Q: A phenylalanine on a strand of SsrA-binding protein, the partner of tmRNA in bacterial ribosome rescue, lies against two helices of a 71-residue minibinder.

The target sequence is: MQLITRNKRATFDYQIEKTYEAGIVLKGHEVKSIKTSHINIQDAVVRIDNHECRLYNMDIPLYEKTSPILVPYYQAKAKRKLLLNKREITRIASALDKPGMVLLALEVIVTKGGFIKIKLGLGKLYKKVEKKQILKEKDIKKQMDREVSAYKY

The starting binder is: SDENEGIREAAEELLEEQEKIAEEAGSKKAKKRLKRVKKVLKAAYEKLAKNYPGASKEDAKAYMQSNVANQ

The predicted pose of the binder on its target:
């Protein structure tokens, strides 16, 4: 498996409570683009409507060898359909009814067989106090690690 | 019940379409591509049946098509 990109803003800003793996329906040139260029999922969100799971605002740049006929109609941030089993869709939809709960695109992965998967995260925004404590704990750990490294003898 | 009916129908329909394309082209290159397409369709079928049972024919075909187009 090859990691193409990670949504660092999502994991920094949101407490992720559960993850899911979804297939994604793409056009052929979009698969090529994902494998050969930088794609952006920083603003990507996932919604479930009428038992369908869709990914919004995933920026897939137009693959440079794409047919010229398609160029004027290509939308880099067009919505894309995600594939999840029915039990997962039902569970996620129920969880999203809770206030503050969101479904985010965390990672884009290429499998060994060349298929694209999207790692989804179900989570809620960190509160200001929680974020401050997390950063404080990271700073303390870094200081401890430096002190341990200085004491080699 | 056959929760994979949509997936199977998609694979069969797409394979038939790709076989027709290869037959019309008739070249060695087209026959080699068809072999790669068959491998991709088998792999896509297995992934859909394992991870996304009950996928509609329409969704399964679109999923398979995007990977076939890269062969």
């Amino acid at each position: 498996m090859q990691l193409i990109t990670r949504n660092k803003r999502a994991t920094f800003d949101y407490q992720i409570e559960k993850t899911y793996e979804a297939g994604i329906v793409l056009k052929g040139h979009e698969v090529k683009s994902i494998k050969t260029s930088h794609i952006n999922i920083q603003d990507a969100v996932v919604r479930i409507d009428n038992h369908e799971c869709r990914l919004y605002n995933m920026d897939i740049p137009l693959y440079e060898k794409t047919s010229p006929i398609l160029v004027p109609y290509y939308q880099a941030k067009a919505k894309r359909k995600l594939l999840l089993n029915k039990r997962e869709i039902t569970r996620i939809a129920s969880a999203l009814d809770k206030p503050g709960m969101v479904l985010l695109a965390l990672e884009v992965i290429v499998t060994k067989g060349g298929f694209i998967k999207i790692k989804l995260g179900l989570g809620k925004l960190y509160k200001k106090v929680e974020k401050k404590q997390i950063l404080k704990e990271k700073d303390i750990k870094k200081q401890m690690d430096r002190e341990v490294s200085a004491y080699k003898y | 019940s056959d929760e994979n009916e949509g997936i199977r129908e998609a694979a069969e329909e797409l394979l038939e379409e790709q076989e027709k394309i290869a037959e019309e082209a008739g070249s060695k290159k087209a026959k080699k591509r068809l072999k790669r397409v068959k491998k991709v369709l088998k792999a896509a079928y297995e992934k859909l049946a394992k991870n996304y049972p009950g996928a509609s024919k329409e969704d399964a075909k679109a999923y398979m098509q995007s990977n076939v187009a890269n062969q």

How do they meet?

A: All structures and outcomes here are computed predictions, not measurements. That phenylalanine, target F115, touches binder A43, A44 and K47 on helix 2, and Y63 and N67 on helix 3. Binder Y52 reaches from the intervening loop to target G23 and L83, while binder D59 pairs with target K81.

Q: Y52 hydrogen-bonds to the backbone of target G23, Y63 lies against target L83 and F115, and helix 3's N70 bonds to the backbone of target G28. What does Y52P+Y63L+N70W do?

A: Predicted binding is greatly reduced, and no reliable pose emerges. Losing both tyrosines may strip away important packing, but the three edits cannot be judged separately.

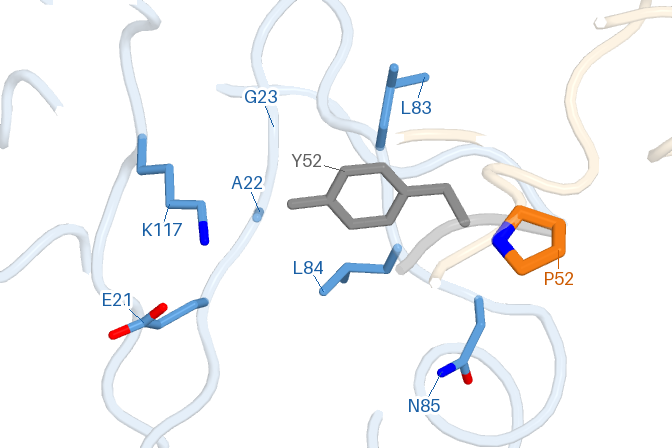
Y52P overlaid on the earlier pose near target G23, L83 and L84, with the old side chain gray, the new one orange and target residues blue. Throughout, dashed lines are the polar contacts of just the one model drawn; the text counts only contacts that most of the models share.

Q: S66, on helix 3, touches target L26 and K27 and hydrogen-bonds to the L26 backbone. What about S66G?

A: Predicted affinity increases sharply, making this the best design so far. Glycine only grazes target L26, K27, G28 and V31, and binder Y52 loses contact with target A22. Space beside this target loop is probably worth more than serine's hydrogen bond.

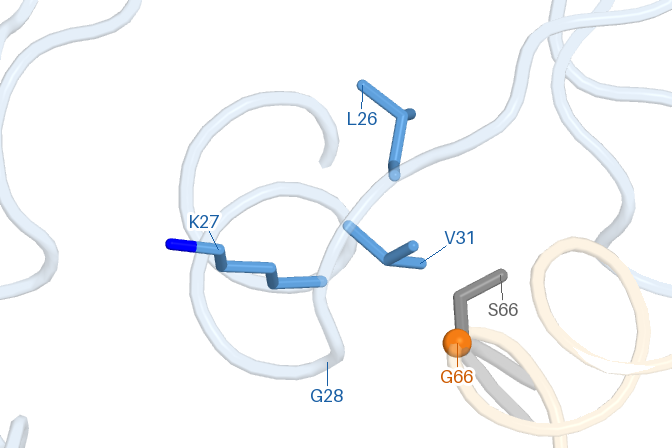
S66G beside target L26, K27, G28 and V31.

Q: With G66 carried forward, how does N51T fare? That helix 2 asparagine just brushes target N85.

A: It ranks far worse, with no dependable pose. So faint a contact does not explain the drop; perhaps the branched threonine distorts the turn out of the helix.

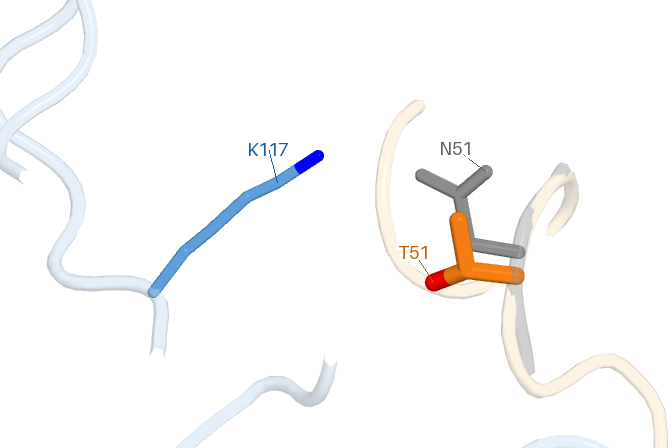
N51T overlaid on the earlier pose, with target K117.

Q: A69, on helix 3, makes glancing contact with target G28. What follows from A69N?

A: The variant is predicted to bind worse. Asparagine also only skims G28, and binder Y52 regains target A22, so the contacts offer no clear reason.

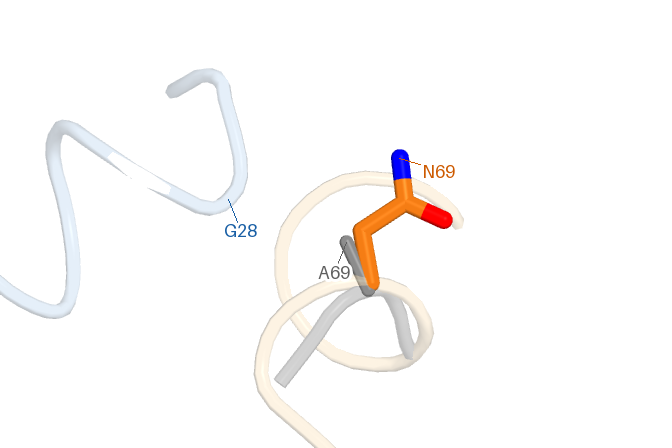
A69N near target G28.

Q: K47 rests on target F115, close to the like charge of target K117. N51 brushes target N85, and Y52 holds target G23, L83 and L84. And K47L+N51G+Y52M?

A: Together they are predicted to destabilize the complex severely, and the binder cannot be placed with confidence. Methionine lacks tyrosine's ring and hydroxyl, a plausible cost, though the other edits may contribute.

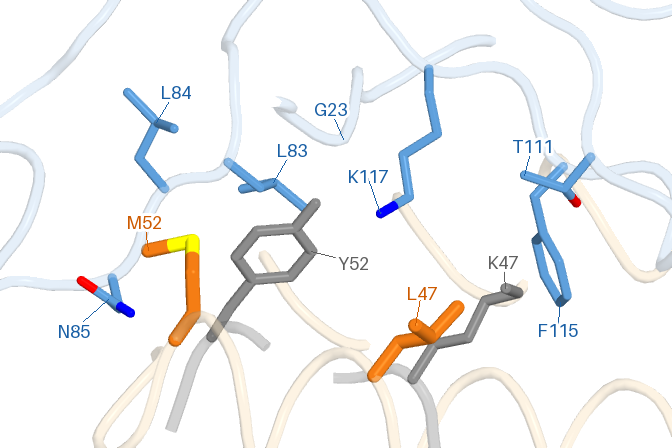
Y52M and K47L with target G23, L83, F115 and K117.

Q: L48, on helix 2, only just reaches target L83. Does L48I matter?

A: Predicted affinity decreases. Isoleucine keeps no consistent contact with the target. It is similarly hydrophobic, but branching nearer the backbone may suit this helical position less well.

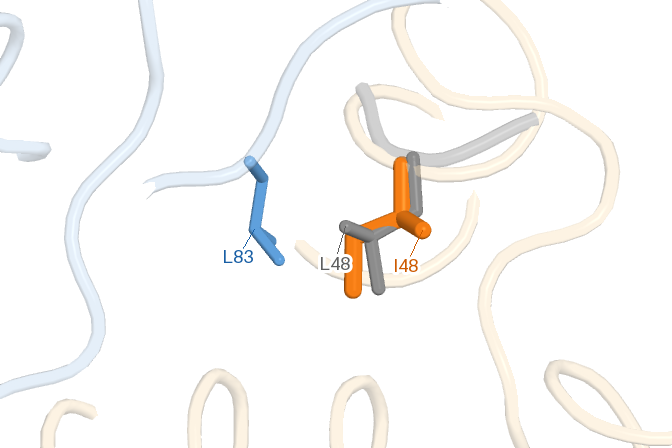
L48I near target L83.

Q: Y63 spans target L83 and F115. What happens with Y63Q?

A: Predicted binding is much reduced, leaving no trustworthy pose. Flexible, polar glutamine probably cannot replace a broad ring against these hydrophobic side chains.

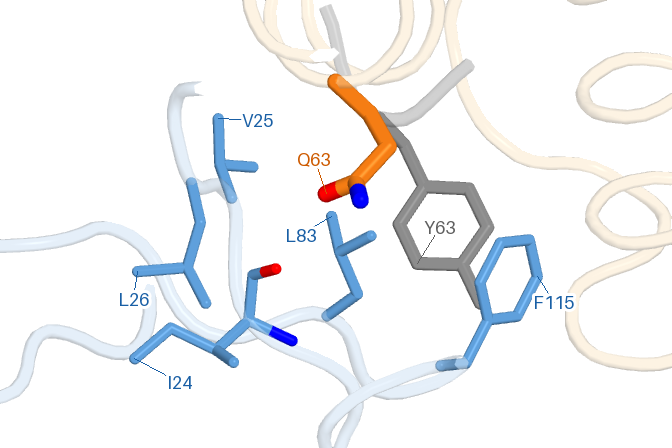
Y63Q with target I24, L83 and F115.

Q: Back at K47, against target F115 and near target K117, what does K47Y do?

A: It ranks worse. Tyrosine lies against K117 instead of F115, and binder Y52 picks up target A22. Removing the charge repulsion is apparently not sufficient, and the contacts leave the cause of the decline unclear.

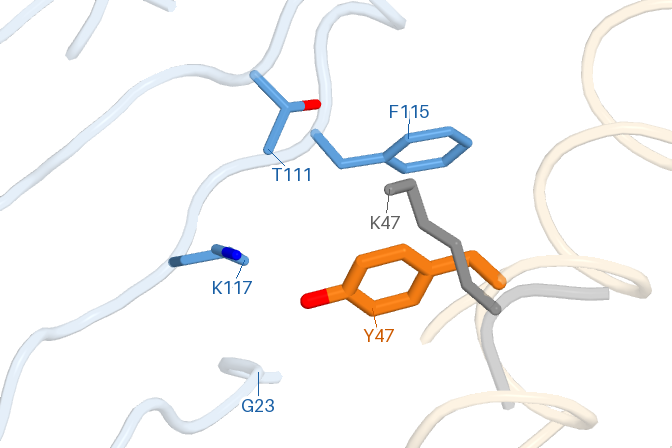
K47Y with target F115 and K117.

Q: L48 skims target L83, Y52 bonds to target G23, and G66 grazes the target around L26. How about L48R+Y52F+G66Y?

A: This variant is predicted to bind far worse, and its placement is uncertain. Phenylalanine lacks the bonding hydroxyl, arginine puts charge near a hydrophobic patch, and tyrosine may crowd the target loop. Any of these could be responsible.

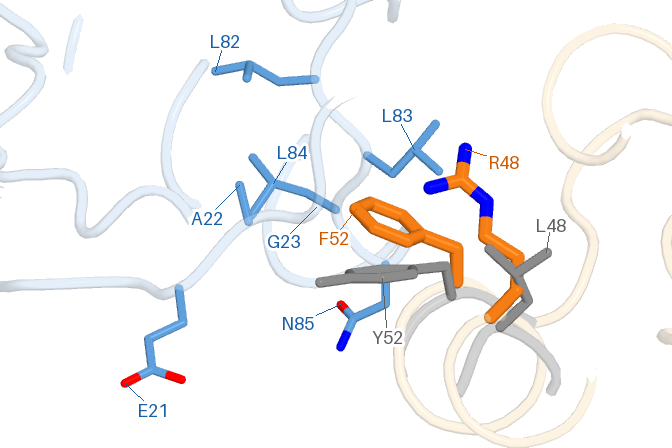
Y52F and L48R overlaid on the earlier pose near target G23, L83 and L84.

Q: V40, on helix 2, lightly touches target F115, N67 sits against it, and Y52 bonds to target G23. What comes of V40F+Y52W+N67Q?

A: Predicted affinity decreases steeply. F40 and Q67 both meet F115, and Q67 adds target V31. W52 covers target A22, G23, L83 and L84, but its hydrogen bonds go to the backbones of target E21 and L83. The added contacts do not explain the result; losing the G23 bond or accommodating larger residues might.

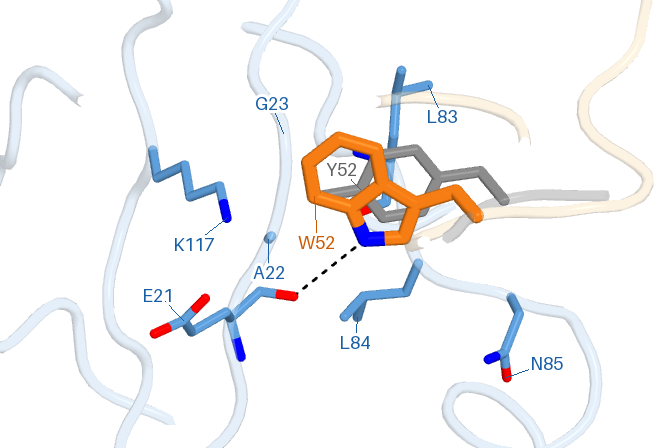
Y52W among target E21, G23, L83 and L84.

Q: L48 lightly contacts target L83, as helix 3's A62 does target V25 and L26, and A69 does target G28. What about L48A+A62Q+A69M?

A: The combination ranks far worse and yields no credible pose. These residues may shape the fit despite their faint contacts, though no single edit can be blamed.

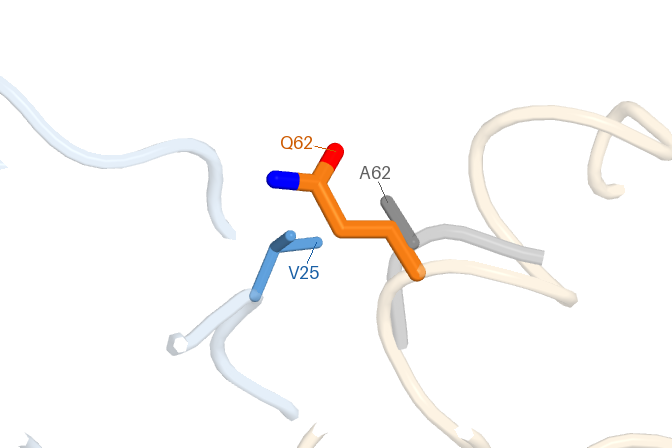
A62Q, from the combined variant, near target V25.

Q: And L48F alone, at that leucine on the edge of target L83?

A: It is predicted to destabilize the complex greatly, with no settled pose to inspect. Since isoleucine also falls short, the position seems to need leucine's shape as well as its hydrophobicity.

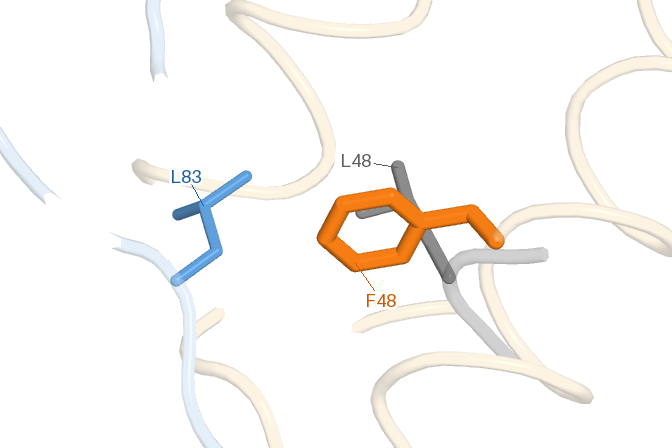
L48F near target L83.

Q: L48, Y52 and Y63 all border target L83, with Y52 also on target G23 and Y63 on target F115. How does L48V+Y52A+Y63Q compare?

A: Predicted binding is heavily reduced, and the pose is unresolved. Y63Q alone already has a large cost, so this says little about the other two edits.

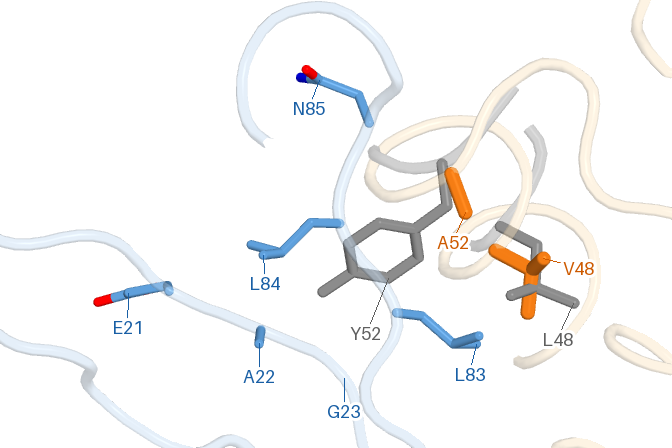
Y52A and L48V overlaid on the earlier pose near target G23, L83 and L84.

Q: What does A62Q do by itself, where alanine brushes target V25 and L26?

A: It is predicted to bind worse. Glutamine settles against V25, but binder N70 loses target K32. The longer side chain may nudge helix 3, trading one contact for another.

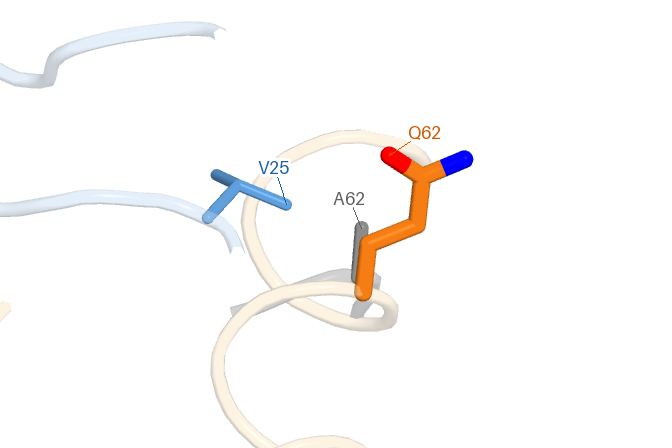
A62Q alone beside target V25.

Q: D59, on helix 3, forms a salt bridge with target K81. What is the effect of D59L?

A: There is a large decrease in predicted affinity, and no reliable pose. Leucine cannot pair with lysine's positive charge, so the missing salt bridge is the likely cause.

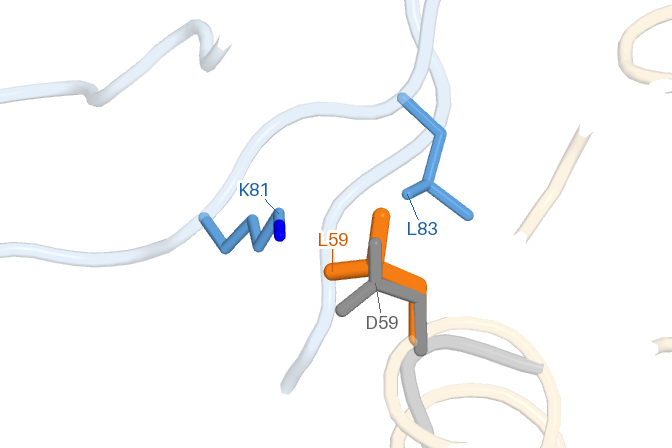
D59L overlaid on the earlier pose near target K81 and L83.

Q: N70 hydrogen-bonds to the backbone of target G28 and touches target K32. What about N70A?

A: Predicted binding is improved, and A70 joins G66 in the best design so far. Alanine nestles against target G28, V31 and K32, while binder V40 gains packing with target F115 and Y52 with target A22. A small, helix-favoring residue probably fits this target helix well enough to outweigh the lost bond.

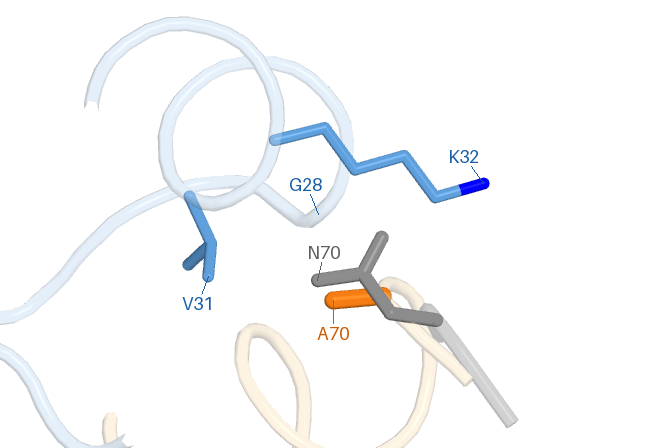
N70A against target G28, V31 and K32.

Q: On that background, A69 still just skims target G28. What does A69D do?

A: It is predicted to stabilize the complex and is carried forward. Aspartate lightly touches target G28 and K32, and binder Y52 loses target A22. No salt bridge appears, but attraction toward K32 could explain why aspartate helps where the similarly sized, neutral asparagine does not.

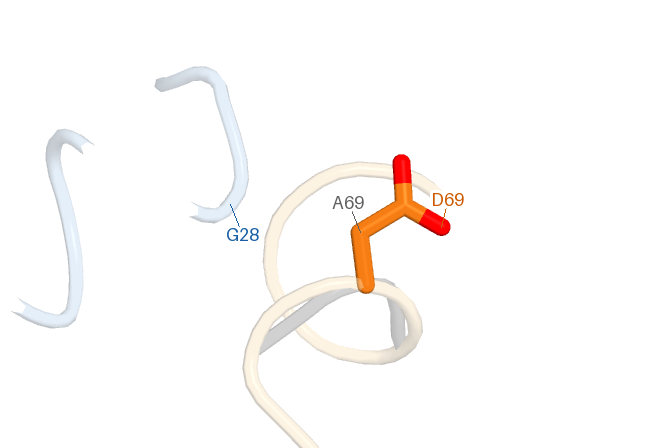
A69D near target G28.

Q: A44, K47 and N67 all lie against target F115. How does A44G+K47D+N67V fare?

A: It ranks better and becomes the best design so far. D47 forms a salt bridge with target K117, V67 stays against F115, and G44 hardly reaches it. Binder Y52 and Y63 gain hydrogen bonds to K117, and Y63 adds target G23. Meanwhile, binder A43 loses packing with F115, as D59 does with target K81, though that salt bridge survives. Turning repulsion into attraction is a plausible reason, as is placing nonpolar valine against the ring, but no edit is isolated.

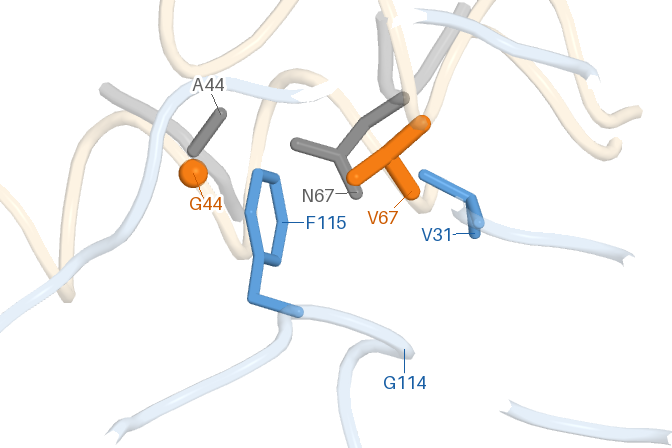
N67V and A44G with target V31, G114 and F115.

Q: In that design M64, on helix 3, contacts target F115. What about M64R?

A: Predicted binding is essentially unchanged, so methionine stays. Arginine also lies against F115, perhaps because the nonpolar stretch of its side chain can stand in for methionine.

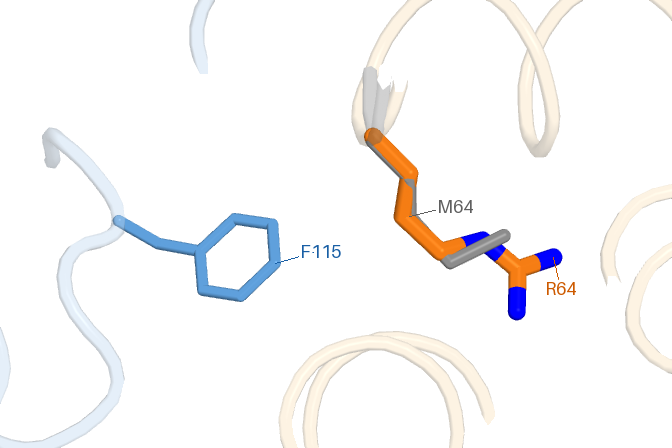
M64R beside target F115.

Q: Which design ranks best overall?

A: The one carrying A44G+K47D+S66G+N67V+A69D+N70A. It is predicted to bind far better than the start, with a confidently modelled interface.

Its sequence is: SDENEGIREAAEELLEEQEKIAEEAGSKKAKKRLKRVKKVLKAGYEDLAKNYPGASKEDAKAYMQGVVDAQ

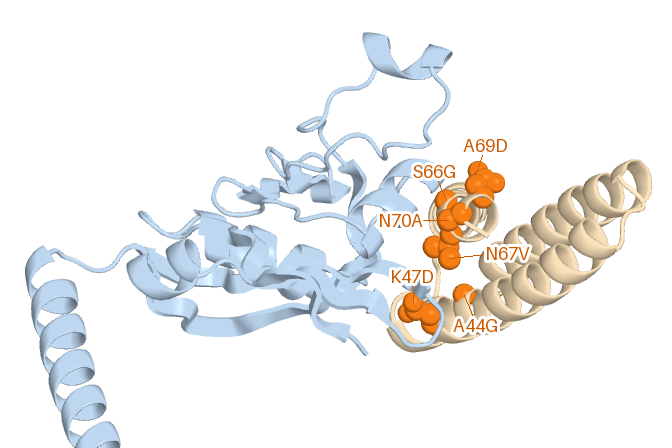
The whole final complex, with the target pale blue, the binder pale orange and side chains that differ from the start as orange spheres.

Q: What does this target want from a binder?

A: The predictions favor tyrosines at binder positions 52 and 63. Together their rings cover target G23, I24, L83, L84 and F115; both hydrogen-bond to target K117, and Y52 also bonds to the G23 backbone. The case for Y63 is more direct, since Y52 changes only alongside other edits. Binder V40, M64 and V67 complete a nonpolar surround for F115, with arginine tolerated at 64.

They also favor acidic residues facing the target's lysines: binder D59 with K81, D47 with K117, and, more tentatively, D69 near K32. Support for D47 and V67 comes from a combined edit. Where helix 3 passes the target stretch from V25 to K32, small residues fare best: alanine at 62 and 70, and glycine at 66.

The predictions argue against replacing binder L48 or N51, removing the tyrosines or the charge at 59, and adding bulk merely to gain contacts.